The target was a polymerase beta nucleotidyltransferase domain-containing protein from unclassified Candidatus Aminicenantes.

Target sequence: MKKEIIKKIQEHLSLRKEILFAYLYGSFLEGKDFKDIDVGIYLDEEKLTRIDSIDYEITLSLSLQKEIKIPFDVKIINLAPLSFKYHVTLGYLLFCRDEAKREEFLCHTWMLYFDFLPAAKNYLKEVLYD

Starting minibinder sequence: DDDDELERLRRRKEPERAFWGSEGSDKFYFMKEEFEEIFEIVEEDDDDELREILNKILENFAELAESVEDPEAREYLQEILDEMIER

Modelled complex:
Amino acid sequence: MKKEIIKKIQEHLSLRKEILFAYLYGSFLEGKDFKDIDVGIYLDEEKLTRIDSIDYEITLSLSLQKEIKIPFDVKIINLAPLSFKYHVTLGYLLFCRDEAKREEFLCHTWMLYFDFLPAAKNYLKEVLYD
Amino acid sequence: DDDDELERLRRRKEPERAFWGSEGSDKFYFMKEEFEEIFEIVEEDDDDELREILNKILENFAELAESVEDPEAREYLQEILDEMIER
Repeated sequence: MKKEIIKKIQEHLSLRKEILFAYLYGSFLEGKDFKDIDVGIYLDEEKLTRIDSIDYEITLSLSLQKEIKIPFDVKIINLAPLSFKYHVTLGYLLFCRDEAKREEFLCHTWMLYFDFLPAAKNYLKEVLYD
Repeated sequence: DDDDELERLRRRKEPERAFWGSEGSDKFYFMKEEFEEIFEIVEEDDDDELREILNKILENFAELAESVEDPEAREYLQEILDEMIER
């Protein structure tokens, strides 16, 4: 059942040439209780500048829901916060049509995240012990 | 109807998107992930020390929400904080 749902997501998203790669993440992937299926998508940069990203996310989420009958939460990850991007990229790769761009995104995101991590951990210590 | 659903979804996403551009969003999502991981442990094995850690993280989120200048970004943080406190 889960494999069949993933296959439908892959087929639905792959028809949209502006989506260069996409990740499944969140509680559906982890086998937990979930309210919706979380999908992170990376859009072609030129297309991103010409769209209303919120409308795009909503329209795609509803299109997936209509086909699969489960609520979706689609998020464009091109300019998402660093920790958010990092955790999305730990998820399941749904498809990729531009491997060079995906590699560039991963390398940049992960390099910045690990540079950020010492400061982030120190911040956590301050919250916990003050 | 469908127009009402689109409007509801848009009102939900606009505050989040405003927050993505604000200072501190990277730290917030880092701390939120830590909260989620600890919460899972507490759900399986209730631990007073871990519950105190969760409370400290929630206090931090409340402080962050007060410090955010953008009204839409603050609205997003307040909604997330309310949801987390309900748990």

Every structure and binding outcome described here was predicted by computation, and none was measured.

The first mutant carried the binder swaps R17->Y + W20->Y + K56->R. In the starting design, which served as the template, R17 had hydrogen-bonded to target S53, touched I54 and formed a salt bridge with E57. W20 had rested against target K75, A80, P81 and F84, and K56 had bonded to the backbone of target L128. Predicted affinity decreased sharply, and the mutant could not be placed reliably. Tyrosine lacks both the charge of arginine and the breadth of tryptophan, so either loss may have contributed.

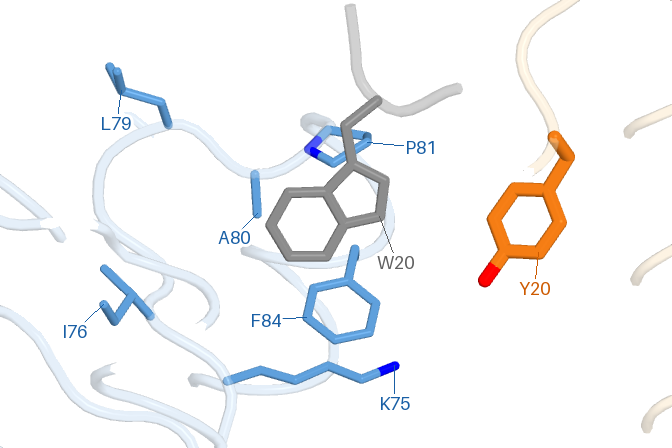
W20->Y is overlaid on the template's pose near target K75, A80, P81 and F84, with the old side chain gray, the new one orange and target residues blue. In every panel, a dashed line is a polar contact in that particular model; the text goes by what most predictions agree on, which may be fewer bonds.

In L6->Y + K13->I + S25->G, the binder's leucine had touched target L62 and its serine target P81. K13 had lain along target I54 and I58, paired with E57 and D73, and bonded to the V74 backbone. This mutant ranked worse. Y6 gained a hydrogen bond to target D55, but I13 kept only the nonpolar contacts and G25 had no stable partner. Removing a positive charge from between two target acids was a likely cost.

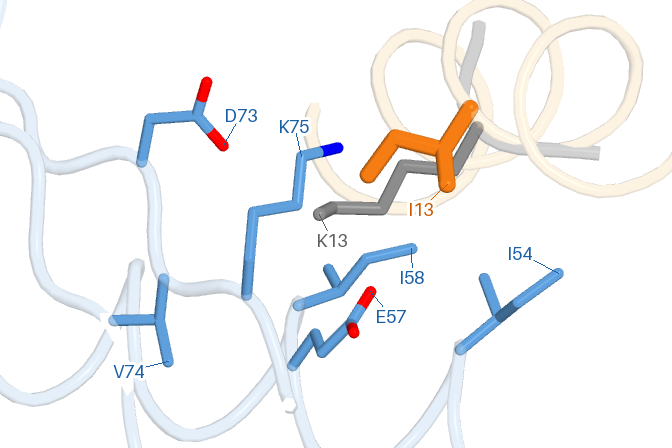
K13->I is shown among target I54, E57, I58, D73 and V74.

The swaps D26->S + K27->Y altered the binder's second helix, where D26 had contacted target L82, S83 and F116, and K27 had leaned on target F116 and Y123. Computed binding went up, and the mutant became the template. S26 hydrogen-bonded to target S83, while Y27 kept the lysine's partners and added target A119 and A120. An aromatic ring probably suited this largely nonpolar helical surface better than a charged chain, although the effects of the two swaps were not separated.

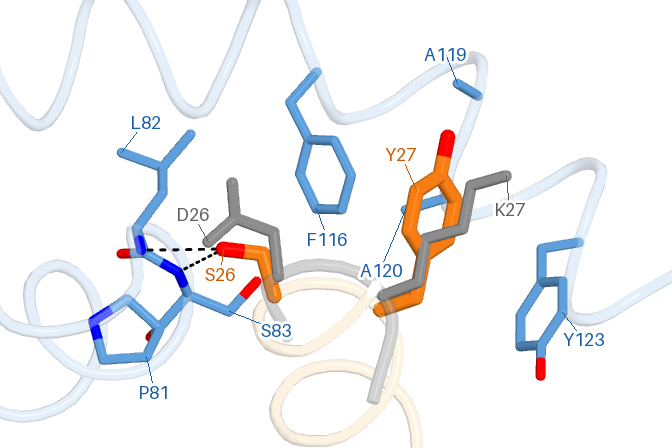
D26->S + K27->Y appears beside target S83, F116, A119, A120 and Y123.

Next, R10->F + E40->P + N60->F changed all three binder helices. R10 had formed salt bridges with target D52 and D55, E40 had paired with target K32 near the like-charged E30, and N60 had hydrogen-bonded to target Y123. The mutant ranked far worse, with no dependable binding mode. Lost charge pairs and a helix-disrupting proline were both plausible causes.

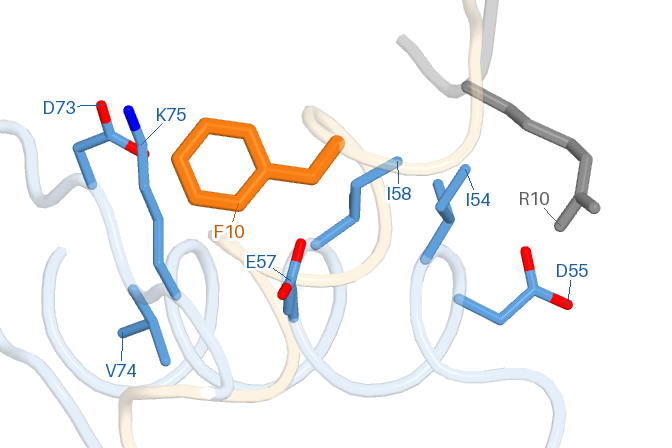
R10->F is superimposed on the template's pose near target I54, D55 and I58.

Before the swaps L6->V + F30->W + E34->D, the template's L6 had touched target D55 and I58. F30 had nestled among target L117, A120, K121 and L124, and E34 had also reached that L124. Computed binding went down steeply, leaving the new contacts uncertain. Tryptophan may have been too large for the space around F30, while the two shorter side chains may have fallen short of their partners.

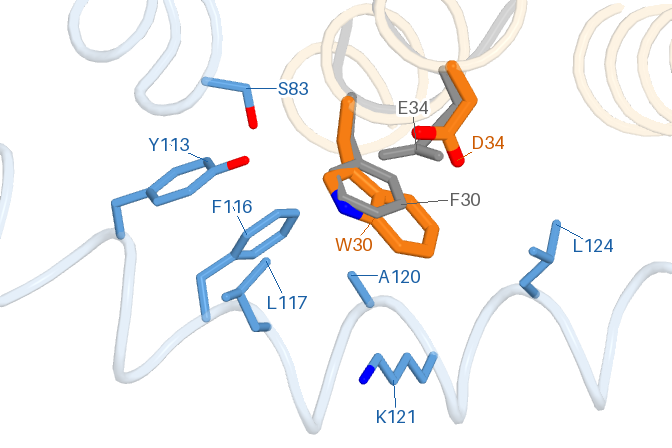
F30->W + E34->D is drawn with target L117, A120, K121 and L124.

The mutant Y27->L + Y29->H replaced two binder tyrosines, of which Y27 had covered target F116, A119, A120 and Y123, and Y29 had lain against target P81 and F84. There was a large decrease in predicted affinity. L27 retained only target A120 and Y123, and H29 only target F84. Reduced coverage of both nonpolar patches apparently outweighed the contacts gained elsewhere.

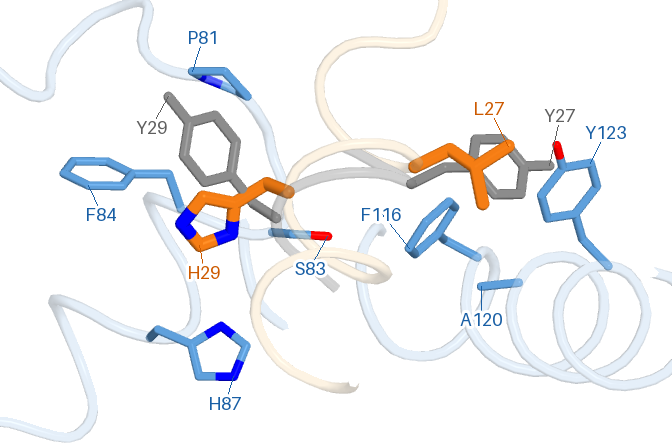
Y27->L + Y29->H is shown against target P81, F84, F116, A120 and Y123.

In L9->F + M31->F + E33->D, binder L9 had contacted target I58 and L62, M31 had fitted against target Y123, L124 and V127, and E33 had touched target H87. The mutant ranked far worse and gave no trustworthy complex. Rigid rings may have fitted poorly where leucine and flexible methionine had sat, and aspartate may have been too short to reach the histidine.

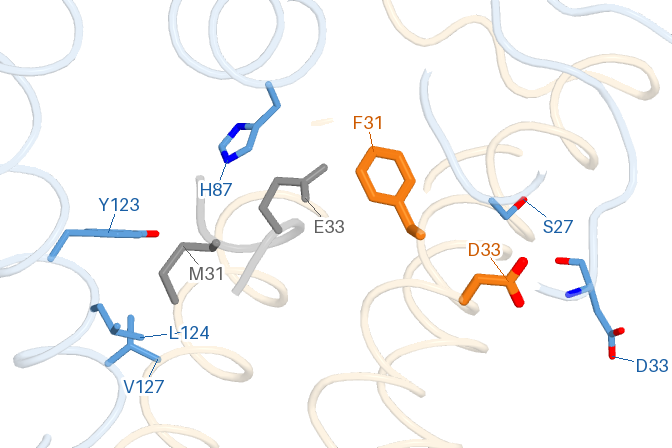
M31->F + E33->D is laid onto the template's pose beside target H87, Y123, L124 and V127.

The combination K13->Y + S26->M + Y27->V replaced the lysine that bridged target E57 and D73, the serine bonded to target S83, and the ring spanning target F116 to Y123. Predicted affinity decreased greatly, and the binder's position was unresolved. Each swap carried a possible penalty: lost charge at position 13, crowding against the target backbone at 26, and a smaller contact surface at 27.

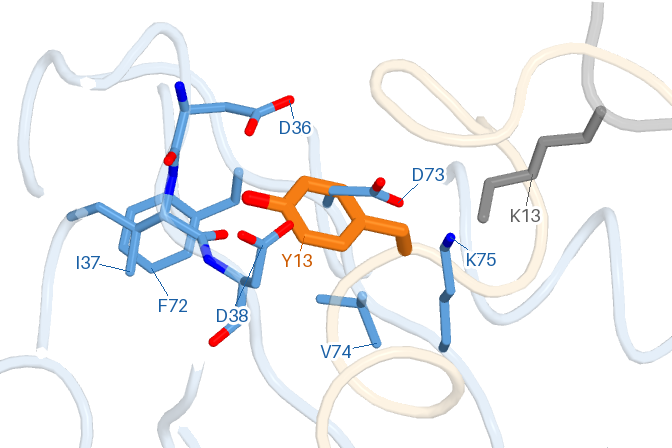
K13->Y is overlaid on the template's pose near target F72, D73, V74 and K75.

With Y27->L + Y29->F, the swaps again fell on the binder tyrosines that faced the target patches around A120 and P81, respectively. Computed binding went down. F29 preserved the contacts with target P81 and F84, while L27 held target F116, A120 and Y123 but missed A119. The decline was milder than when L27 was paired with H29, suggesting that position 29 preferred a benzene ring to the smaller, more polar imidazole.

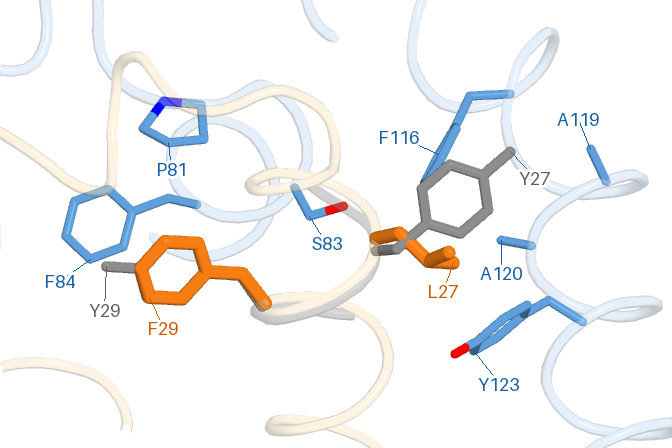
Y27->L + Y29->F appears with target P81, F84, F116, A119 and Y123.

The pair I41->E + N60->A changed a binder isoleucine with no persistent target partner and an asparagine that had bonded to target Y123 and touched V127. Predicted affinity was essentially unchanged, and the template was retained. E41 likewise found no partner, and A60 kept only the contact with target V127. The hydrogen bond from position 60 therefore seemed dispensable.

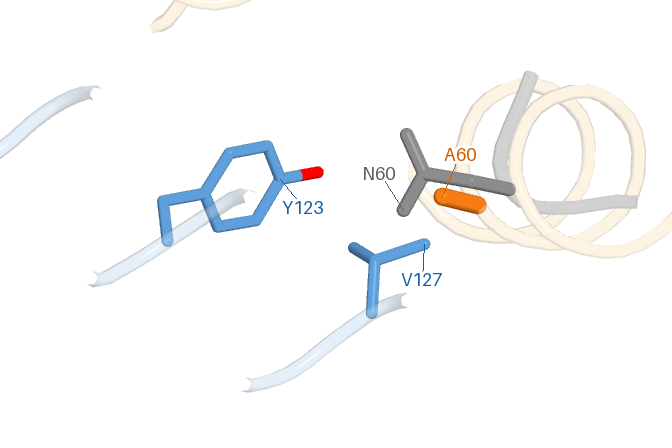
N60->A is shown next to target Y123 and V127.

In S25->A + Y29->H + E40->A, binder S25 had touched target P81, Y29 had met target P81 and F84, and E40 had paired with target K32. The mutant ranked worse. A25 and H29 kept their predecessors' partners, whereas A40 lost contact with the target. The missing salt bridge or the more polar ring could have been responsible, despite any relief of repulsion from target E30.

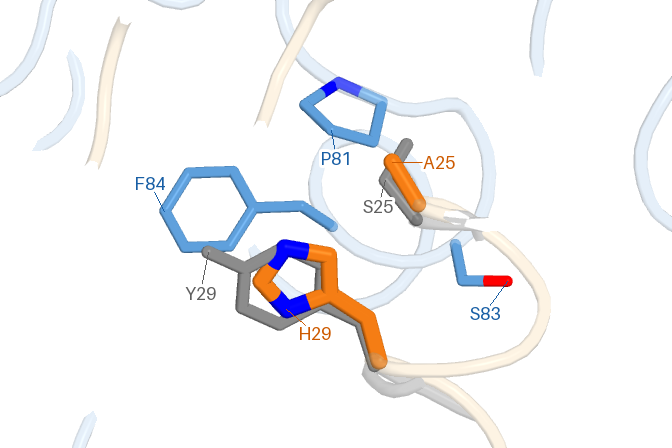
S25->A + Y29->H is drawn beside target P81, S83 and F84.

The swaps S25->L + I57->G enlarged the binder serine next to target P81 and removed a third-helix side chain that had only grazed target L124 and V127. Computed binding went down markedly, and no reliable arrangement emerged. Leucine may have crowded the proline, while glycine could have destabilized the binder's own helix.

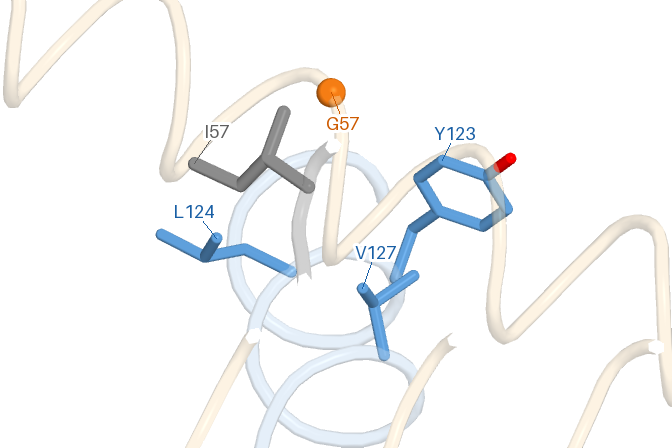
I57->G is superimposed on the template's pose near target Y123, L124 and V127.

In L9->R + I53->Q + N60->A, binder L9 had rested on target I58 and L62, I53 on target L128, and N60 on target Y123 and V127. Predicted affinity increased, and all three swaps passed into the template. R9 kept the leucine's contacts and added hydrogen bonds to target Q65 and the F72 backbone. Q53 still touched target L128, now joined by binder I57, and A60 stayed against target V127. Binder E5 and R10 also gained contacts with target L62 and I58, respectively. Arginine's long nonpolar stem and polar tip offered a likely explanation, particularly as N60->A had appeared in a neutral mutant, but L9->R was never tested alone.

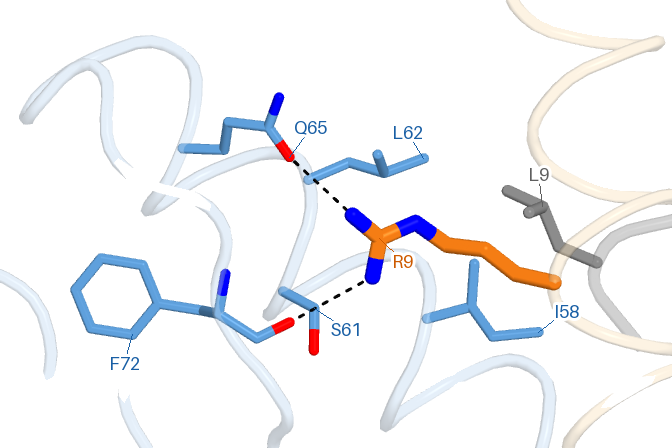
L9->R is shown among target I58, L62, Q65 and F72.

The pair Y27->L + Y29->H was then applied to this template, in which Y27 still covered target F116, A119, A120 and Y123, and Y29 still met target P81 and F84. It ranked far worse. H29 formed hydrogen bonds to target S83 and the F84 backbone and reached H87, but it left P81, while L27 lost target F116 and A119. New polar contacts seemingly could not replace the surface covered by the tyrosines.

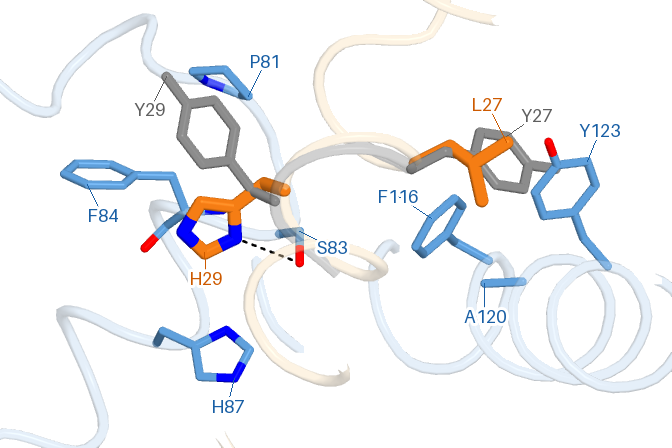
Y27->L + Y29->H appears with target S83, F84, H87, A120 and Y123.

The mutant K13->L + E16->L + Q53->W exchanged three polar binder residues for hydrophobic ones. K13 had formed salt bridges with target E57 and D73, E16 had paired with target K75, and Q53 had touched target L128. Predicted affinity decreased substantially, and the binder could not be positioned with confidence. Leucines probably left this charged part of the target without suitable partners, although the bulky tryptophan may also have interfered.

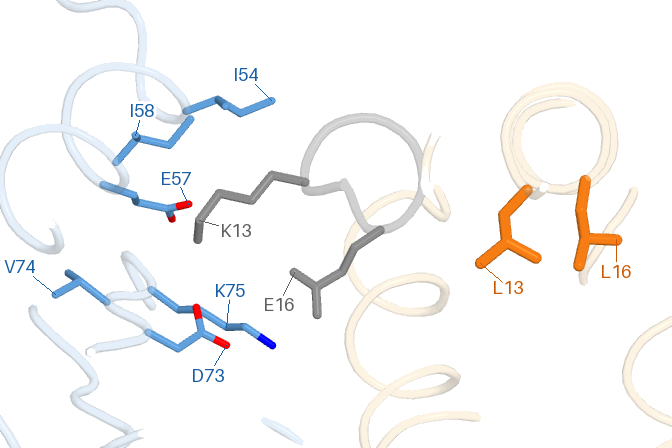
K13->L + E16->L is laid onto the template's pose near target E57, D73 and K75.

In S25->I + Y27->V + I57->M, binder S25 had adjoined target P81, Y27 had lain across the target surface around A120, and I57 had contacted target L128. Computed binding went down sharply, without a dependable model of the complex. Isoleucine and valine branch close to the backbone and may have fitted the second helix poorly, and valine offered little of tyrosine's reach.

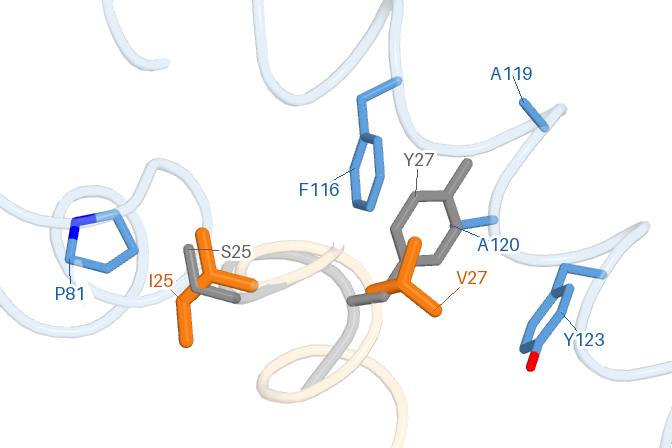
S25->I + Y27->V is drawn with target P81, F116, A119, A120 and Y123.

The best design overall carried L9->R + D26->S + K27->Y + I53->Q + N60->A. It ranked far better than the starting design, and its interface was predicted with confidence.

Final minibinder sequence: DDDDELERRRRRKEPERAFWGSEGSSYFYFMKEEFEEIFEIVEEDDDDELREQLNKILEAFAELAESVEDPEAREYLQEILDEMIER

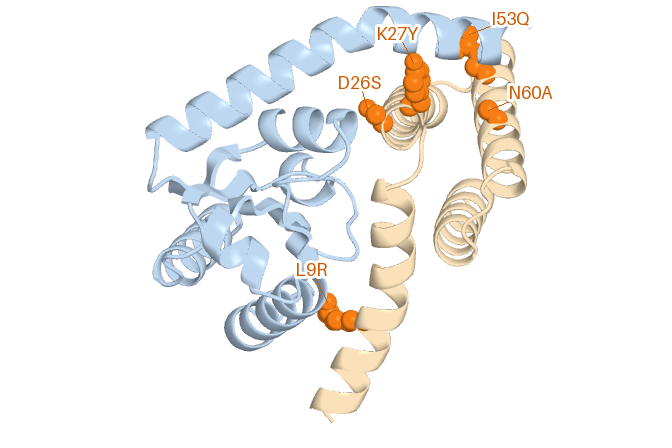
The whole final complex is shown with the target pale blue, the binder pale orange and the side chains that differ from the start as orange spheres.

Taken together, the predictions favored long, charged side chains on the binder's first helix. K13 paired with target E57 and D73, while R10, E16 and R17 met target D52, K75 and E57, respectively, and R9 combined nonpolar contact with hydrogen bonding. The target's nonpolar patches were best served by large side chains: binder W20 and Y29 over target P81 and F84, and binder Y27, F30 and M31 along the target stretch from F116 to V127. Serines suited binder positions 25 and 26, and the third helix accepted glutamine at 53 and alanine at 60. Because swaps always came in groups, these preferences remained inferences. Within that limit, the predictions disfavored replacing the first helix's salt bridges with uncharged residues, shrinking the rings at 20, 27 or 29, adding bulk at 25, 26, 30 or 31, and placing proline or glycine within the helices.